Edits to a minibinder against an HTH araC/xylS-type domain-containing protein

The target is an HTH araC/xylS-type domain-containing protein from Chondromyces.

Target sequence: MPLLPLPPLPARPAPAPPRSTPERLQLGRERIRQAAESGQRIRSYEVALDLDLSEFHFARLFRAAFGRSPHTYYDEVRAERARLLLSEGLTEGEVARRVGFRRPAELRSLLAKRAVPDDATTSNVNAPETAGQDG

Starting binder: QRLREFFESEEERELFELAFELPMEAFQRAFKRHQRINGGEDVAAARRAYYAVMDPLEDLYYELFDQ

Predicted structure:
Amino acid sequence: MPLLPLPPLPARPAPAPPRSTPERLQLGRERIRQAAESGQRIRSYEVALDLDLSEFHFARLFRAAFGRSPHTYYDEVRAERARLLLSEGLTEGEVARRVGFRRPAELRSLLAKRAVPDDATTSNVNAPETAGQDG
Amino acid sequence: QRLREFFESEEERELFELAFELPMEAFQRAFKRHQRINGGEDVAAARRAYYAVMDPLEDLYYELFDQ
Repeated sequence: MPLLPLPPLPARPAPAPPRSTPERLQLGRERIRQAAESGQRIRSYEVALDLDLSEFHFARLFRAAFGRSPHTYYDEVRAERARLLLSEGLTEGEVARRVGFRRPAELRSLLAKRAVPDDATTSNVNAPETAGQDG
Repeated sequence: QRLREFFESEEERELFELAFELPMEAFQRAFKRHQRINGGEDVAAARRAYYAVMDPLEDLYYELFDQ
């Protein structure tokens, strides 16, 4: 189906039913992953606002569901993305800009800080460049 | 880490976290009300002001409680 033309905004927002809390959390995580991969700054309060959750509730629920805060997850994704891009041969300068830094030194600082906390990157799954499993 | 040592228990920590929730919620409600009242063109300026309030609060919250 092609992209539909935008309907005139209904007098009320979206007719879609409210999403369940687990669905909202998955959408929020995906938004944060996309921000990390595209070099955009995280604003978890804005993610929460768009999901009709208070920021505080979003952060608590996110940590309960995913084992880390939204900000920790964001940095883990940025580091994972950066390592993948470096393994594909991009320069540190190019990689830094793609994950939202101006300087390679900032990228190196992120990578050092997230240099594989045991839980953070599934680092010991032999993170091959294919992000695949090791088999 | 160091902040966990400030609090005698997780319950005490959670009570202190609630003290951040009230101002953040108040500013979020104010922004939502502004959006409803003023409509599209003023929303960008209001959003910048909202970010100016919320960014430091979010940064401080995560500095205090996230790790």

All structures and binding effects are computed rather than measured, and may be mistaken.

Consider E58Q. Relative to the starting design, predicted affinity is lowered. Binder E58, in helix 3, hydrogen bonds to the target's S44 and H71 and to the backbone of S44 and Y45, although it lies near the like-charged target E55. The mutant cannot be placed reliably, which suggests that this network needs the carboxylate here.

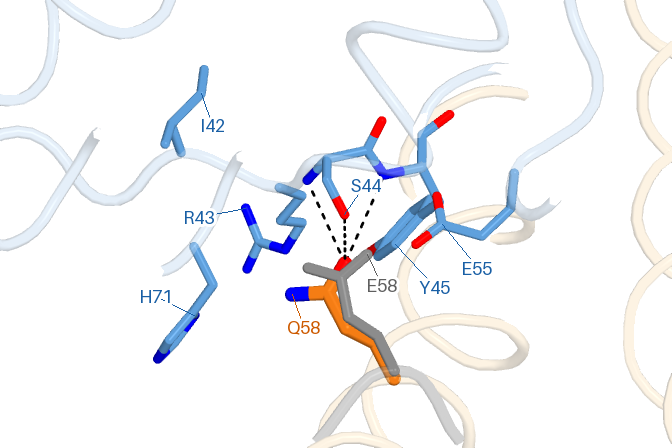
E58Q beside target S44, Y45, E55 and H71, with the old side chain gray, the new one orange and target residues blue. Only one of the repeated predictions is pictured each time, with dashes for its possible hydrogen bonds; some don't hold up in repeat predictions, and the text doesn't count them.

The K32S and D66V mutant is scored against the starting design, and its predicted binding is worse. Binder K32, in helix 2, lies against target L49 and pairs with D52, while D66, in the terminal loop, pairs with target R63 and hydrogen bonds to S69. No dependable complex emerges. Each edit removes a salt bridge partner, so either could be responsible.

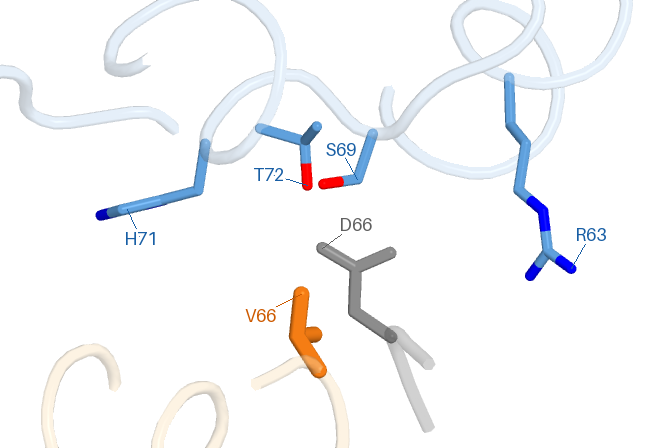
D66V near target R63, S69, H71 and T72.

D55E is expected to lower affinity. In helix 3, binder D55 forms salt bridges with target R41 and R43 and a hydrogen bond with Y45. The mutant's position is uncertain, but since the charge is unchanged, the extra methylene probably carries the carboxylate out of register.

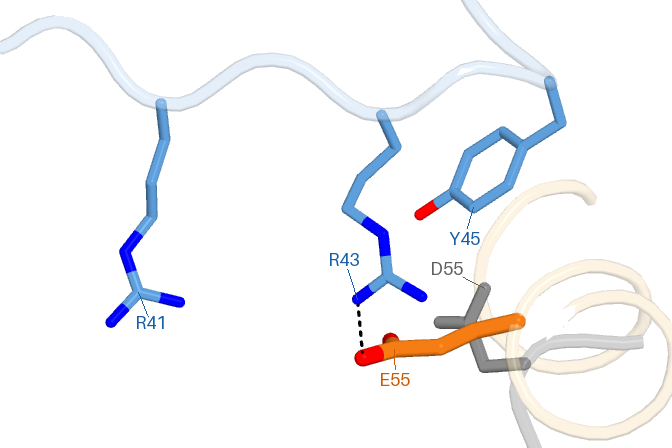
D55E with target R41, R43 and Y45.

Relative to the starting design, Y61K with Y62N makes the modelled interaction stronger, and both edits are carried forward. In helix 3, binder Y61 rests on target F56, whereas K61 forms a salt bridge with target E55. Binder Y62 contacts target S69 and H71, and the smaller N62 keeps only H71. Elsewhere, binder L18 reaches F56, E58 loses H71 and D66 loses R63. The new charge pair is a plausible benefit, but neither edit is tested alone.

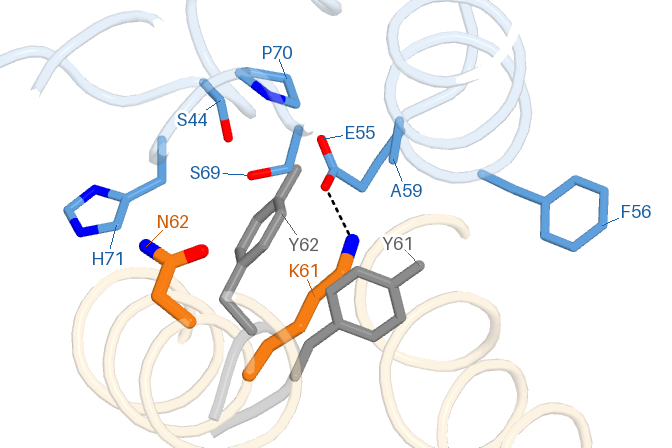
Y61K and Y62N among target E55, F56, S69 and H71.

With Y51R present, the binder's hold is predicted to tighten, and this mutant becomes the best design so far. Binder Y51, in helix 3, lies against target R43, Y45 and E46 and hydrogen bonds to E46. Arginine gives up the first two contacts but forms a salt bridge with E46, which likely suits that acid better. Binder E58 and D59 also gain salt bridges to target R43, while D55 loses its bridge to R41.

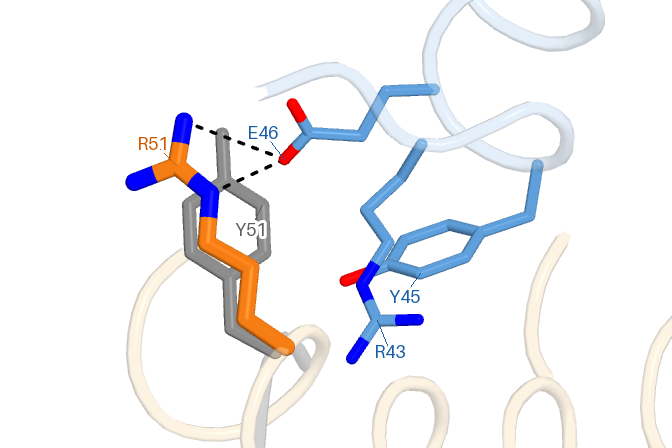
Y51R with target R43, Y45 and E46.

Consider R47Y with D66L. Relative to the best design so far, predicted affinity is greatly lowered. Binder R47, in helix 3, only grazes target E46 and L49, and D66 hydrogen bonds to target S69. The mutant has no trustworthy placement. Leucine cannot make that bond and tyrosine removes a positive charge near E46, but the two effects cannot be separated.

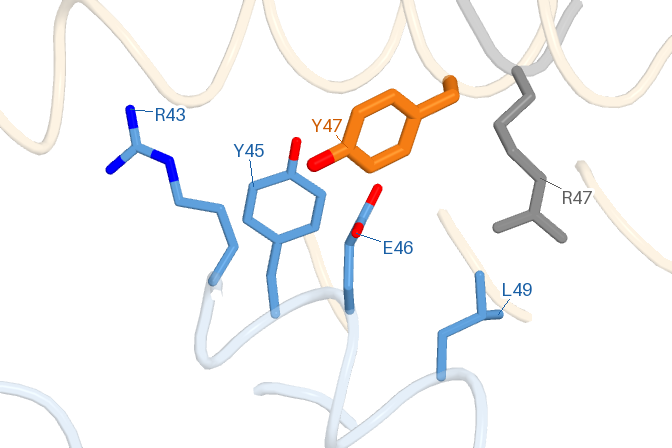
R47Y, laid onto the earlier design's pose, near target R43, Y45, E46 and L49.

The F31M and R51L mutant is compared with the best design so far, and its computed binding is far worse. Binder F31, in helix 2, sits against target L49, and R51 pairs with E46. The complex is left unresolved. Either trading a rigid ring for flexible methionine or offering leucine to an acid could account for the loss.

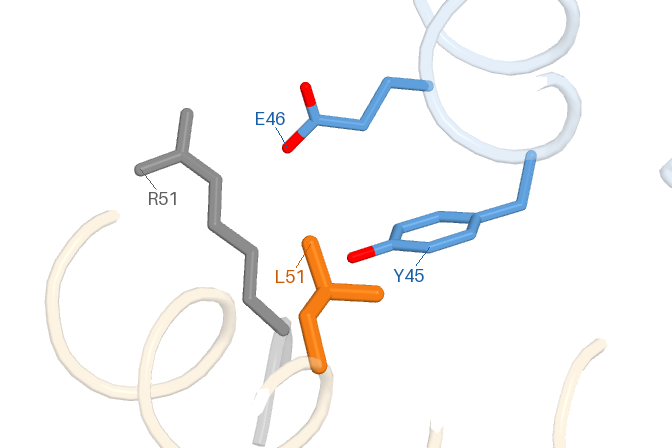
R51L, laid onto the earlier design's pose, beside target Y45 and E46.

Q67P is expected to leave affinity about the same, and it is not kept. The binder's terminal Q67 makes a backbone hydrogen bond to target R114, whereas proline only brushes K113 and R114. Binder E25 gains a hydrogen bond to the backbone of target E55 and binder E21 loses contact with F56, so the changes may offset one another.

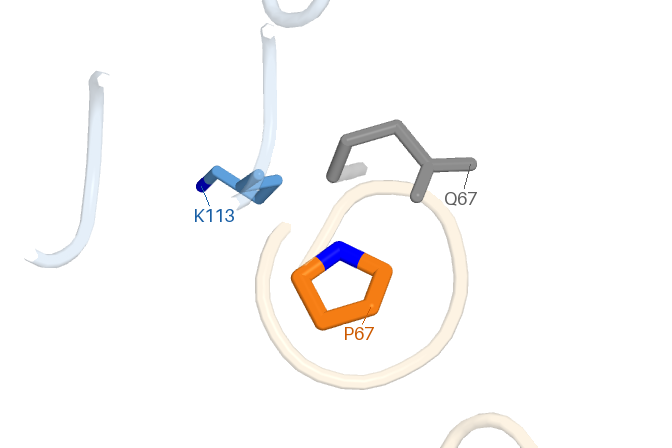
Q67P near target K113, with the old binder laid onto the new pose.

Relative to the best design so far, Y50I with R51Q makes the predicted interaction much weaker. In helix 3, binder Y50 rests on target Y45, next to the bridge from R51 to target E46. No reliable binding mode is found. The edits remove an aromatic contact and a charge pair together, and either may matter.

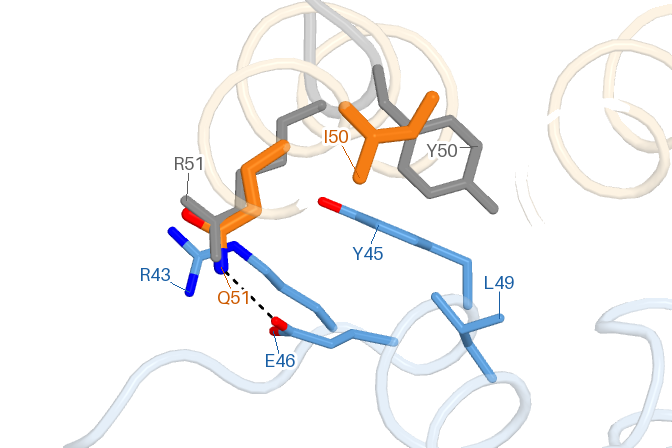
Y50I and R51Q with target R43, Y45, E46 and L49.

With Q28A present, the binder's hold is predicted to loosen sharply. Binder Q28, in helix 2, hydrogen bonds to the backbone of target L53 and E55 and lies against S54. Alanine has neither the reach nor the amide for this, which probably explains why the mutant cannot be positioned with confidence.

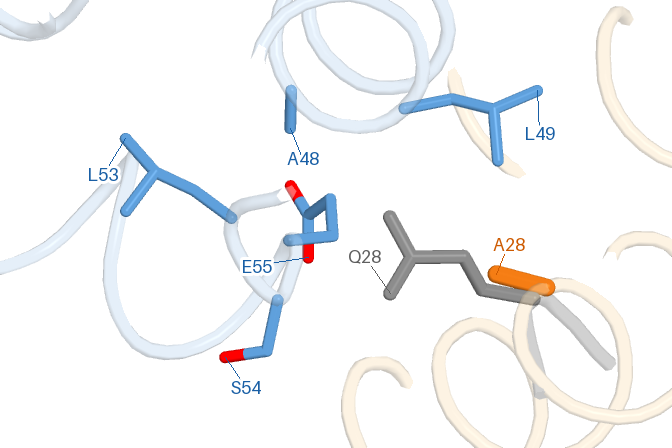
Q28A beside target L49, L53, S54 and E55.

Consider M24V. Against the best design so far, modelled affinity is greatly lowered. Binder M24, in helix 2, leans on target E55, and the mutant yields no convincing complex. Valine is shorter, branched and less suited to a helix, so it may lose the contact or disturb the binder itself.

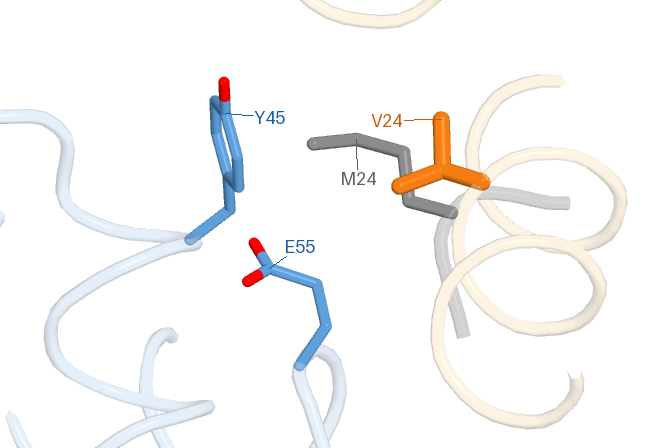
M24V, laid onto the earlier design's pose, near target Y45 and E55.

The E17Y and R51E mutant is scored against the best design so far, and its predicted binding is far worse. Binder E17, in helix 2, pairs with target R63, as R51 does with E46. The new arrangement is uncertain, but both salt bridges become impossible and E51 would face another acid. Every replacement of R51 fares badly, though always alongside a second edit.

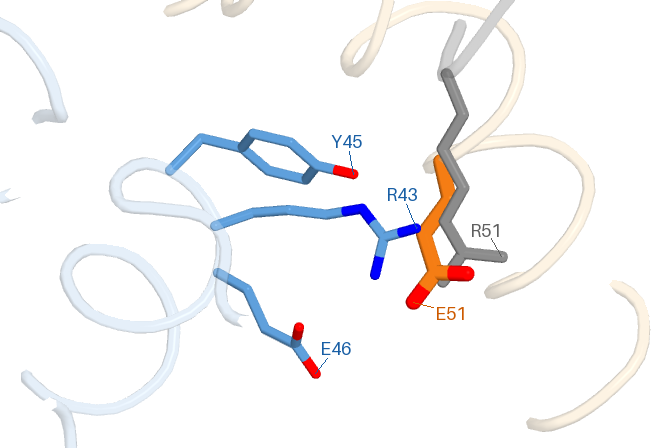
R51E with target R43, Y45 and E46.

E58Q, now made in the best design so far, is expected to raise affinity and is carried forward. Binder E58 pairs with target R43 but remains close to the acidic target E55. Glutamine gives up that salt bridge, keeps hydrogen bonds to S44 and the Y45 backbone, and adds one to E55, apparently turning repulsion into attraction. The opposite result in the starting design may reflect the bond from E58 to target H71, which has since disappeared.

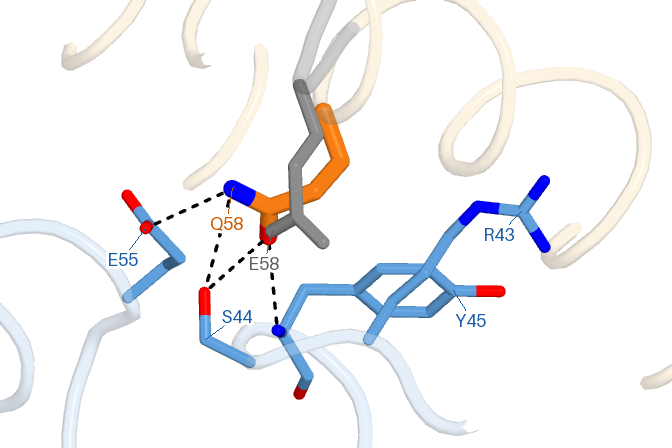
E58Q among target R43, S44, Y45 and E55.

Relative to the best design so far, E25N with Q67P makes the computed interaction stronger, and both edits are kept. Binder E25, in helix 2, hydrogen bonds to target S54, which N25 scarcely reaches. Binder Q67 by now only skims target K113, whereas P67 makes a backbone hydrogen bond to R114. That bond may help, as may shedding a negative charge near target E55. Q67P alone changed little in an earlier design, so neither edit can be credited.

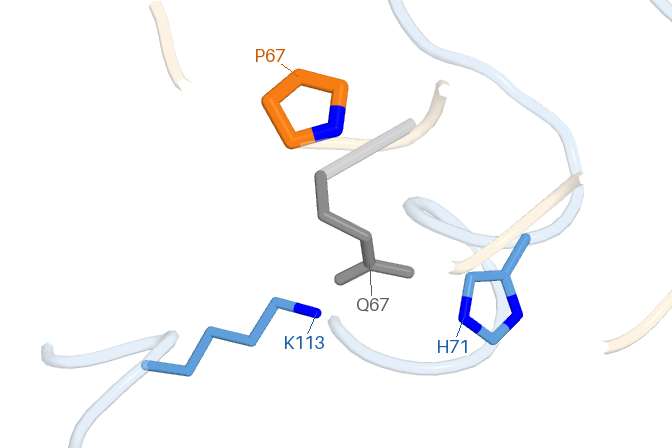
Q67P near target H71 and K113.

With Q28A and N38H present, the binder's hold is predicted to loosen. Binder Q28 lies against target L49 and hydrogen bonds to the L53 backbone, while alanine retains only a faint contact with L49. Binder position 38, in a loop, makes no lasting contact as either residue. Together with the earlier Q28A mutant, this points to the missing glutamine as the likely cause.

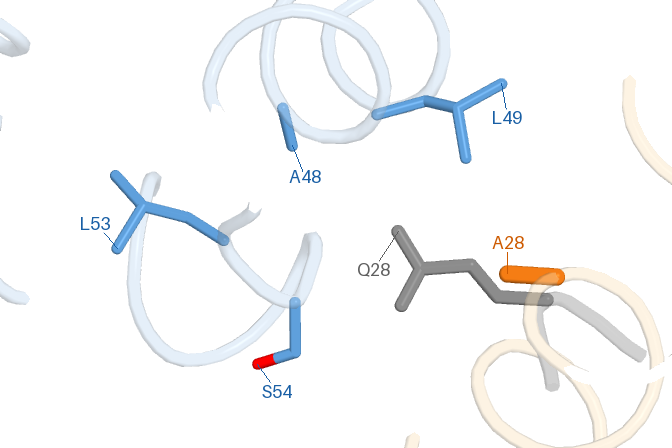
Q28A with target A48, L49, L53 and S54.

Consider M54L. Relative to the best design so far, predicted affinity is greatly lowered. At binder position 54, in helix 3, both methionine and leucine rest on target Y45, and binder M24 gains a contact with that ring too. These contacts do not explain the loss, although branched leucine may fit less well.

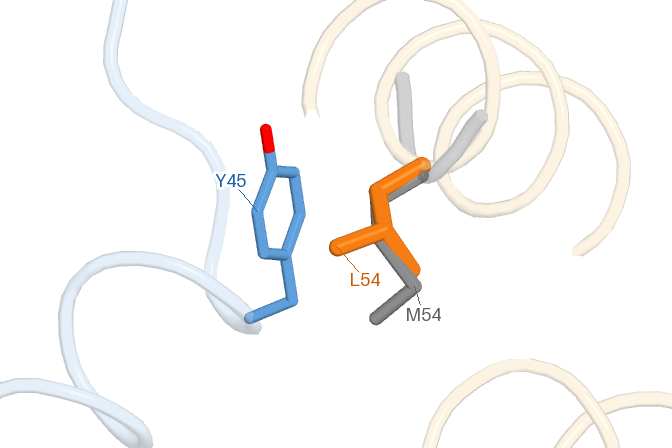
M54L against target Y45.

The I37R mutant is scored against the best design so far, and its predicted binding is about equivalent, so it is not kept. Neither residue at this helix 2 position of the binder stays in contact with the target, consistent with the lack of effect.

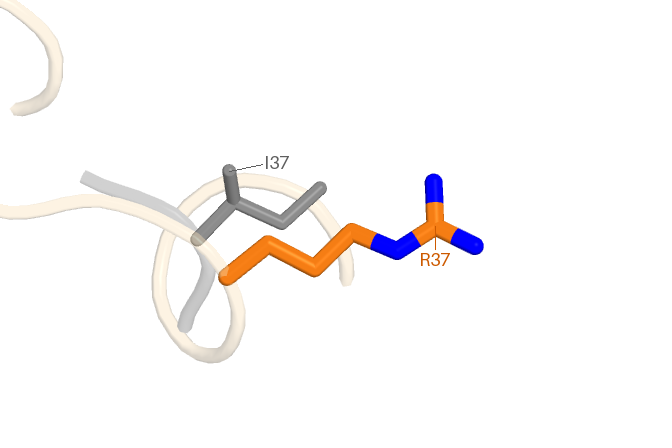
I37R, with no target residue close enough to be drawn.

The best design overall carries E25N, Y51R, E58Q, Y61K, Y62N and Q67P. It is predicted to bind far better than the starting design, and its interface is modelled with confidence.

Final binder: QRLREFFESEEERELFELAFELPMNAFQRAFKRHQRINGGEDVAAARRAYRAVMDPLQDLKNELFDP

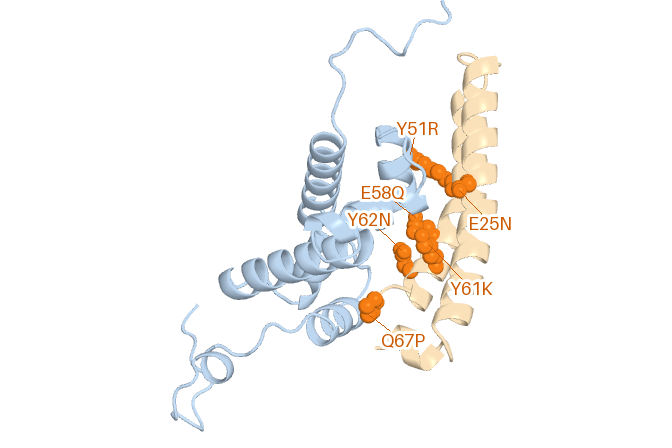
The final complex, with the target pale blue, the binder pale orange and side chains that differ from the start as orange spheres.

The predictions favor a binder that surrounds target Y45 from helix 3 and matches the charges around it. Binder Y50 and M54 cover the ring, with methionine preferred to leucine at 54, and the short acid D55 bonds to Y45 and joins D59 in pairing with target R43. Target E46 is best met by arginine at binder position 51. Target E55 is best met by lysine at 61 and a neutral amide at 58, although that amide helps only in the later design. From helix 2, the predictions favor a long, unbranched M24 and a Q28 that reaches the target backbone, with F31 and K32 against target L49 and K32 paired with D52. Binder D66 supplies hydrogen bonds to target S69 and T72, though the evidence for it and for F31, K32 and Y50 comes only from paired edits. The changes to avoid are shortening the side chains at 24 and 28, lengthening the acid at 55, branching at 54 and, probably, removing the positive charge at 51.